The target is the bacterial large ribosomal subunit protein bL21.

Target sequence: MYAIVDVGGKQYKVEEEQIIYVEKVKSVEAGDEITLDKVLFLKTDENSKVGTPYVDGAKVVAEVVEHGKDRKVQIVKFEGRKNYRRKKGHRQPYTALKVKEIQG

Starting binder sequence: DPVYYEAAELLEEIKENQNISSEKARNAQKLFDYDVRKFEEEFKRAKSPEERAKVRRKARSNFIYLVEIFLALLEEAEQ

A model of the two together, with the target as the first chain:
Amino acid sequence: MYAIVDVGGKQYKVEEEQIIYVEKVKSVEAGDEITLDKVLFLKTDENSKVGTPYVDGAKVVAEVVEHGKDRKVQIVKFEGRKNYRRKKGHRQPYTALKVKEIQG
Amino acid sequence: DPVYYEAAELLEEIKENQNISSEKARNAQKLFDYDVRKFEEEFKRAKSPEERAKVRRKARSNFIYLVEIFLALLEEAEQ
């Protein structure tokens, strides 16, 4: 069972007991419980529900694990030398969410 | 963008699949249209090359999940 959810305009695939890394959600702190109600798609073993754009009655309950900046975003850069093909990580602010329950 | 065209092709397969209900096919079309409209609106509001690049990256990421959704519907229909 998994869902596709919209968080801050970006979509993420989520499964129960998974930790996902989303763009930083400024209004919450570690330990907080949040509900993600913009569920675009819900897949069970036997069936699926497609949102228009959101699946009515579907929710994802998550716990905020942490905020951080240590997620790399790979960017191809010129270094002024032979290393122009080397991908260089760029830190992005993120919020780690532990998916507790997918309802729907 | 190659991901956009892949999503469009999969959507046509969904609409032609007799094992996928008309309701699911219609909802898939609406979800595709939602992602397209969201990209167009955000792209129109973008004021700089950097903002346009961010909008394109976000849209591409969202279309990748749309492809995954459409593949899941087609896989479900084969069972």

All structures and outcomes here come from computation, not from an assay.

## Leucine 73 to phenylalanine

Assume Leu73Phe is introduced into the starting binder, our first parent sequence. Is binding predicted to drop?

Prediction: Yes, sharply. Leu73, in the binder's third helix, rests against Val50 in a target loop. The variant cannot be placed reliably on the target, which suggests that a rigid ring is too bulky here.

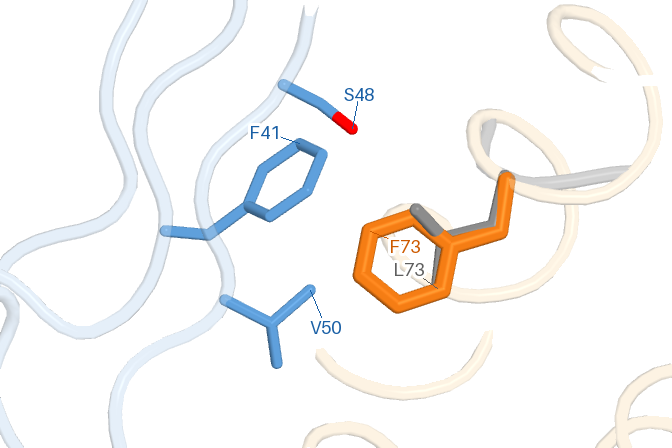
Leu73Phe is overlaid on the parent's pose near target Phe41, Ser48 and Val50, with the old side chain gray, the new one orange and target residues blue. The close-ups each come from a single predicted structure, whose polar contacts are dashed; the text follows the consensus of the predictions, so the two can differ.

## Lysine 38 to tyrosine

Is predicted binding diminished in the Lys38Tyr variant?

Prediction: Yes, diminished. From the binder's second helix, Lys38 forms a salt bridge with target Asp6 and a hydrogen bond to the backbone of target Gly9. Uncharged tyrosine finds no lasting partner, so the site appears to suit a flexible, positive side chain.

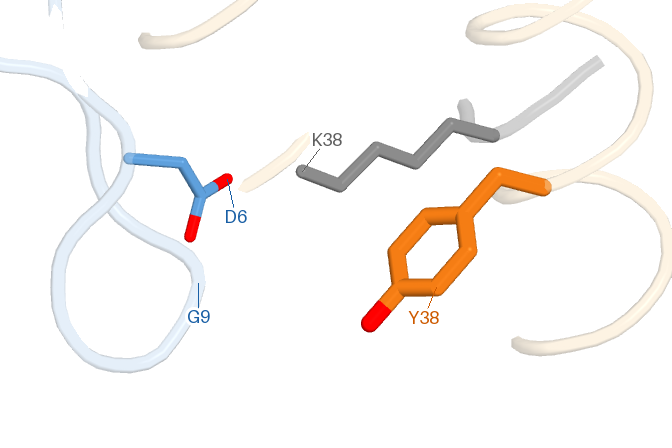
Lys38Tyr is shown with target Asp6 and Gly9.

## Tyrosine 34 to glutamine

How does Tyr34Gln rate as a modification to binding?

Prediction: Harmful, most likely. Tyr34, in the second helix, lies against target Pro53 and hydrogen-bonds to target Tyr54. Glutamine can make hydrogen bonds but has no flat ring to set against proline, which may be why its binding pose is uncertain.

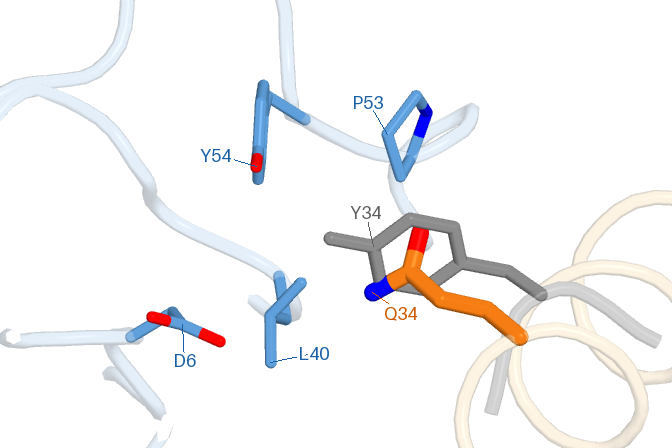
Tyr34Gln is shown with target Asp6, Leu40, Pro53 and Tyr54.

## Leucine 31 to phenylalanine

Suppose Leu31Phe is introduced. Is binding predicted to drop?

Prediction: Yes, by a wide margin. Leu31, also in the second helix, nestles against target Leu40 and Pro53. No dependable pose emerges with phenylalanine. Both side chains are hydrophobic, so size or shape is the likely problem.

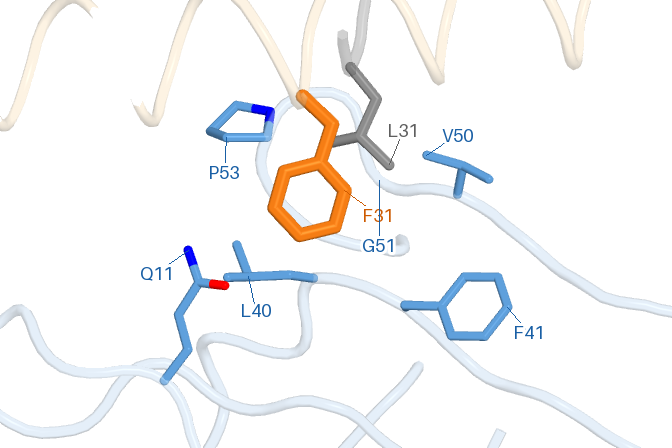
Leu31Phe is shown with target residues including Leu40, Val50 and Pro53.

## Tyrosine 34 to glutamate

Is predicted binding diminished in the Tyr34Glu variant?

Prediction: Yes, greatly. As with glutamine, the ring that meets target Pro53 is gone and the pose is uncertain. Glutamate's larger penalty may reflect the added cost of placing a charge against a nonpolar surface.

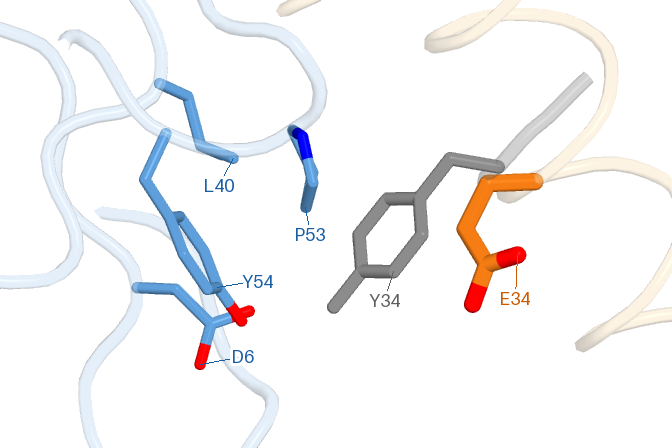
Tyr34Glu is shown with target Asp6, Leu40, Pro53 and Tyr54.

## Tyrosine 65 to phenylalanine

How does Tyr65Phe rate as a change to the binder?

Prediction: Neutral, most likely. Tyr65, in the third helix, covers the target's strand residues Ile4, Gln11, Tyr12 and Lys13. Phenylalanine keeps these contacts, implying that the hydroxyl adds little. With no clear gain, the parent sequence stays.

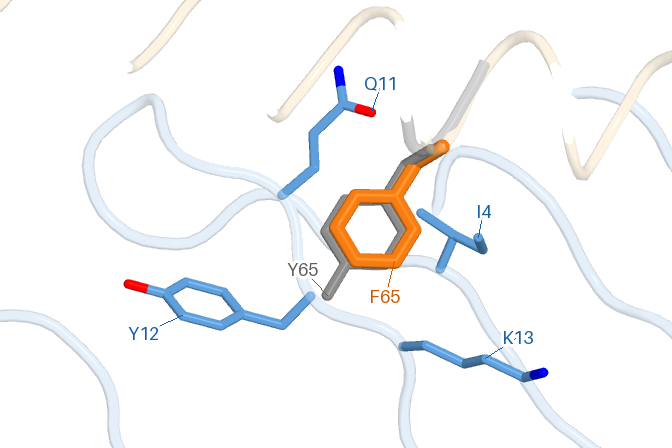
Tyr65Phe is shown with target Ile4, Gln11, Tyr12 and Lys13.

## Isoleucine 69 to tyrosine

Assume Ile69Tyr is introduced. Is binding predicted to drop?

Prediction: Yes, steeply. One helical turn beyond binder Tyr65, Ile69 fits against target Ile4 and Phe41. Tyrosine yields no trustworthy pose, plausibly because this nonpolar patch cannot accommodate a large ring with a polar tip.

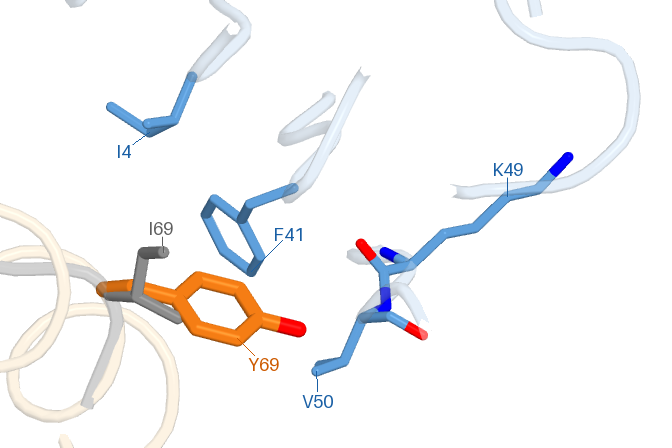
Ile69Tyr is overlaid on the parent's pose near target Ile4, Phe41, Lys49 and Val50.

## Glutamate 76 to lysine

Is predicted binding diminished in the Glu76Lys variant?

Prediction: Yes, it is weakened. Late in the third helix, Glu76 forms a salt bridge with target Lys43, touches target Asn47 and hydrogen-bonds to the side chain and backbone of target Ser48. Lysine trades all this for a bond to the backbone of target Glu46, apparently a poor exchange.

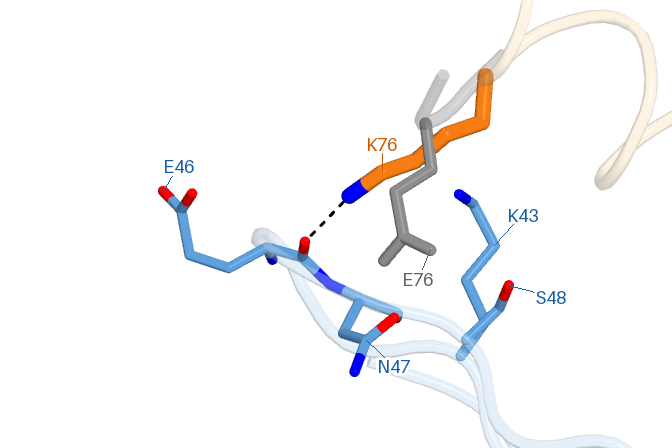
Glu76Lys is shown with target Lys43, Glu46, Asn47 and Ser48.

## Lysine 30 to glutamate

How does Lys30Glu rate as a modification to binding?

Prediction: Neutral, most likely. Either side chain leans from the second helix onto target Thr52, so this contact seems indifferent to the sign of the charge. The parent sequence keeps lysine.

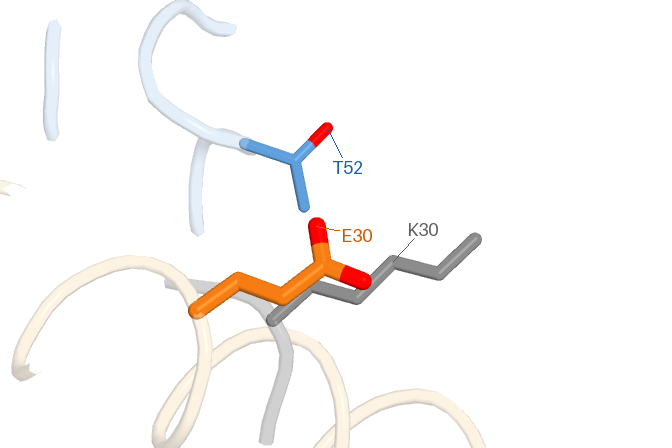
Lys30Glu is shown with target Thr52.

## Glutamate 76 to alanine

Suppose Glu76Ala is introduced. Is binding predicted to drop?

Prediction: Yes, it is predicted to drop. Alanine loses glutamate's links to target Lys43, Asn47 and Ser48 and makes no stable replacement. Since lysine also does worse, glutamate's own interactions appear to be valuable.

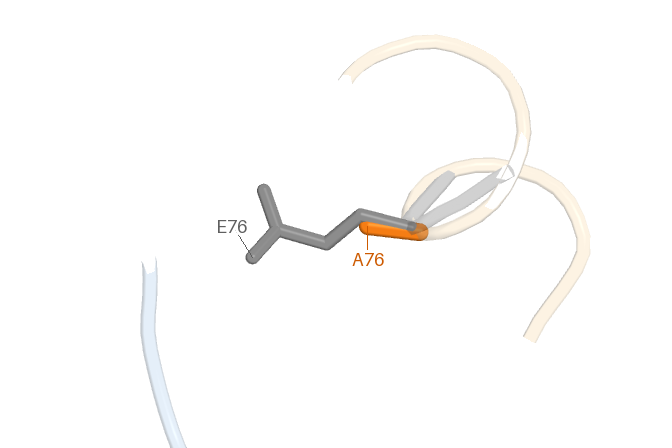
Glu76Ala is shown with the old binder overlaid on the new pose and no target residue near enough to draw.

## Lysine 58 to asparagine

Is predicted binding diminished in the Lys58Asn variant?

Prediction: No, it is about level. Asparagine touches target Lys10 from the third helix, as lysine does, suggesting that this contact needs no charge. Binder Lys54 gains a salt bridge with target Glu23 while binder Glu76 leaves target Asn47. The substitution is not kept.

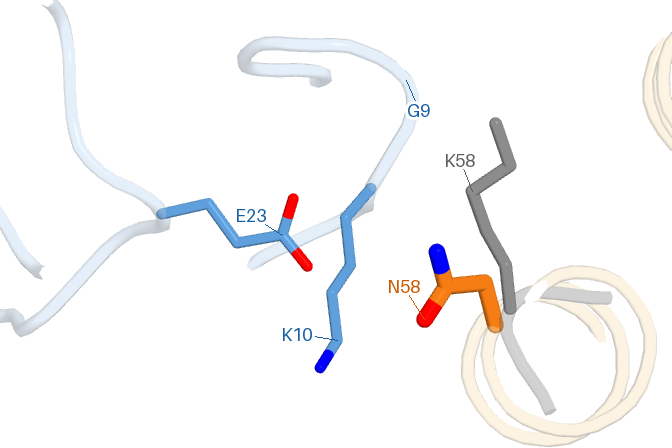
Lys58Asn is shown with target Gly9, Lys10 and Glu23.

## Alanine 28 to leucine

How does Ala28Leu rate as a change to the binder?

Prediction: Harmful, most likely. Ala28, in the second helix, only grazes target Val50, whereas leucine presses against it. However, binder Leu31 loses target Pro53, binder Ala72 loses target Phe41, and binder Lys24 loses a hydrogen bond to target Ser48. The extra bulk may wedge the surfaces apart.

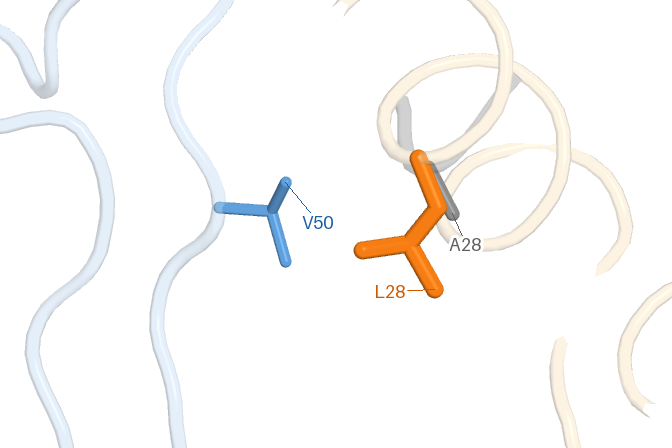
Ala28Leu is shown with target Val50.

## Glutamate 40 to arginine

Assume Glu40Arg is introduced. Is binding predicted to drop?

Prediction: No, it is predicted to stay level. Neither side chain at this second-helix position engages the target consistently, which probably explains why reversing the charge matters little. The parent sequence is unchanged.

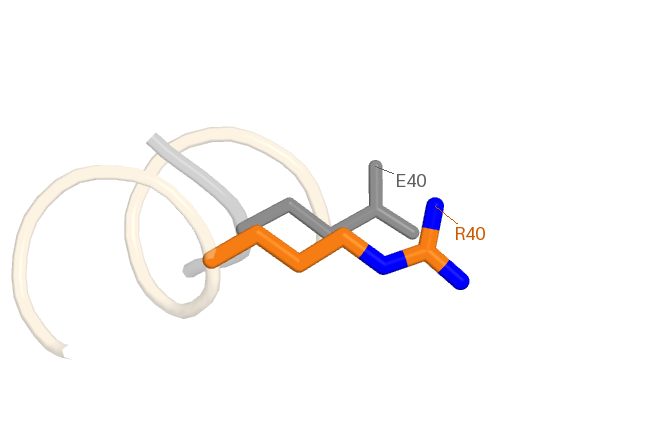
Glu40Arg is shown with no target residue near enough to draw.

## Asparagine 62 to glutamine

Is predicted binding diminished in the Asn62Gln variant?

Prediction: No, it is enhanced. Asn62, in the third helix, hydrogen-bonds to the backbones of target Gly9 and Gln11, while the longer glutamine only brushes these residues. Binder Tyr65 gains a bond to the target's Gln11 backbone, but binder Leu31, Asp35 and Lys38 lose links to target Leu40, Gln11 and Gly9, respectively. The contacts do not explain the improvement. This variant becomes the parent sequence.

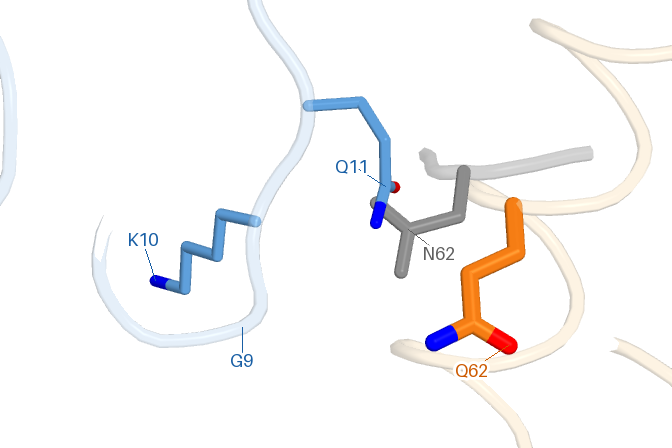
Asn62Gln is shown with target Gly9, Lys10 and Gln11.

## Aspartate 35 to asparagine

How does Asp35Asn rate as a modification to binding?

Prediction: Beneficial, most likely. In the current parent sequence, Asp35 of the second helix has no consistent partner. Asparagine restores the hydrogen bond to target Gln11, perhaps because a neutral amide can both donate and accept, and costs less to shield from water. Binder Leu31 and Lys38 also recover their lost contacts, although binder Tyr65 loses its new bond and binder Glu76 its salt bridge. Asn35 joins Gln62 in the parent sequence.

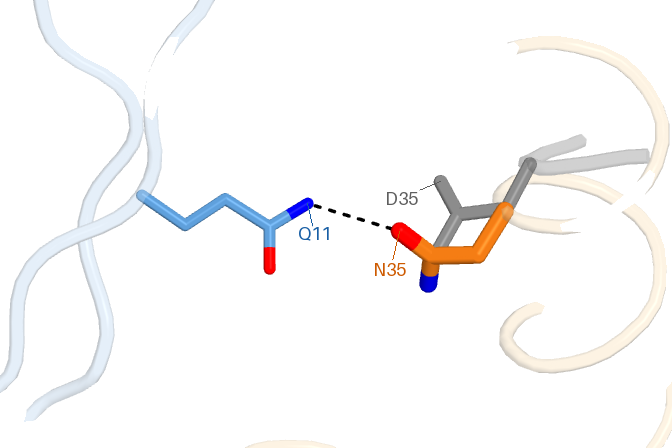
Asp35Asn is shown with target Gln11.

## Glutamine 62 to histidine

Suppose Gln62His is introduced. Is binding predicted to drop?

Prediction: No, it is predicted to rise. In this parent sequence, Gln62 simply rests on target Gln11. Histidine lies against target Lys10 as well, and hydrogen-bonds to both the backbone and side chain of Gln11. Its ring probably helps by combining a packing surface with polar nitrogens. His62 is kept.

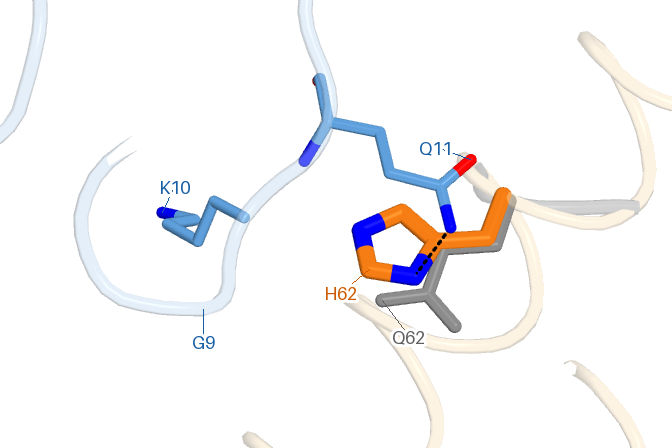
Gln62His is shown with target Gly9, Lys10 and Gln11.

## What the target favors

The best design carries Asp35Asn and Asn62His relative to the start. Its predicted binding is far better, and its interface is modelled with confidence.

Final binder sequence: DPVYYEAAELLEEIKENQNISSEKARNAQKLFDYNVRKFEEEFKRAKSPEERAKVRRKARSHFIYLVEIFLALLEEAEQ

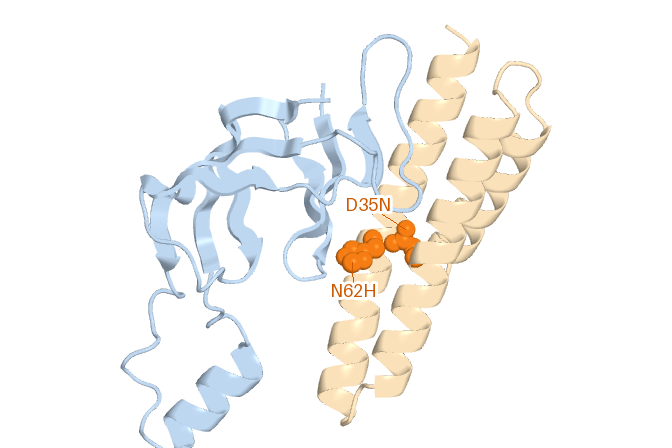
The final complex shows the target in pale blue and the binder in pale orange, with the substituted side chains as orange spheres.

The predictions favor a closely fitted nonpolar center. Binder Leu31, Ile69 and Leu73 supply aliphatic side chains for target Ile4, Leu40, Phe41, Val50 and Pro53, with a small alanine at binder position 28. Rings suit other binder positions: tyrosine at 34 against target Pro53, and tyrosine or phenylalanine at 65 across the target's strands.

Around this center, the predictions favor binder Lys38 facing target Asp6, and binder Glu76 bonding to target Ser48. The gains come beside target Gln11, from a neutral amide at binder position 35 and histidine at 62. Binder positions 30, 40 and 58 tolerate the charge changes tried.

The predictions weigh against aromatic rings at binder positions 31, 69 and 73, extra bulk at 28, trading the ring at 34 for a flexible polar side chain, and giving up the charged residues at 38 and 76.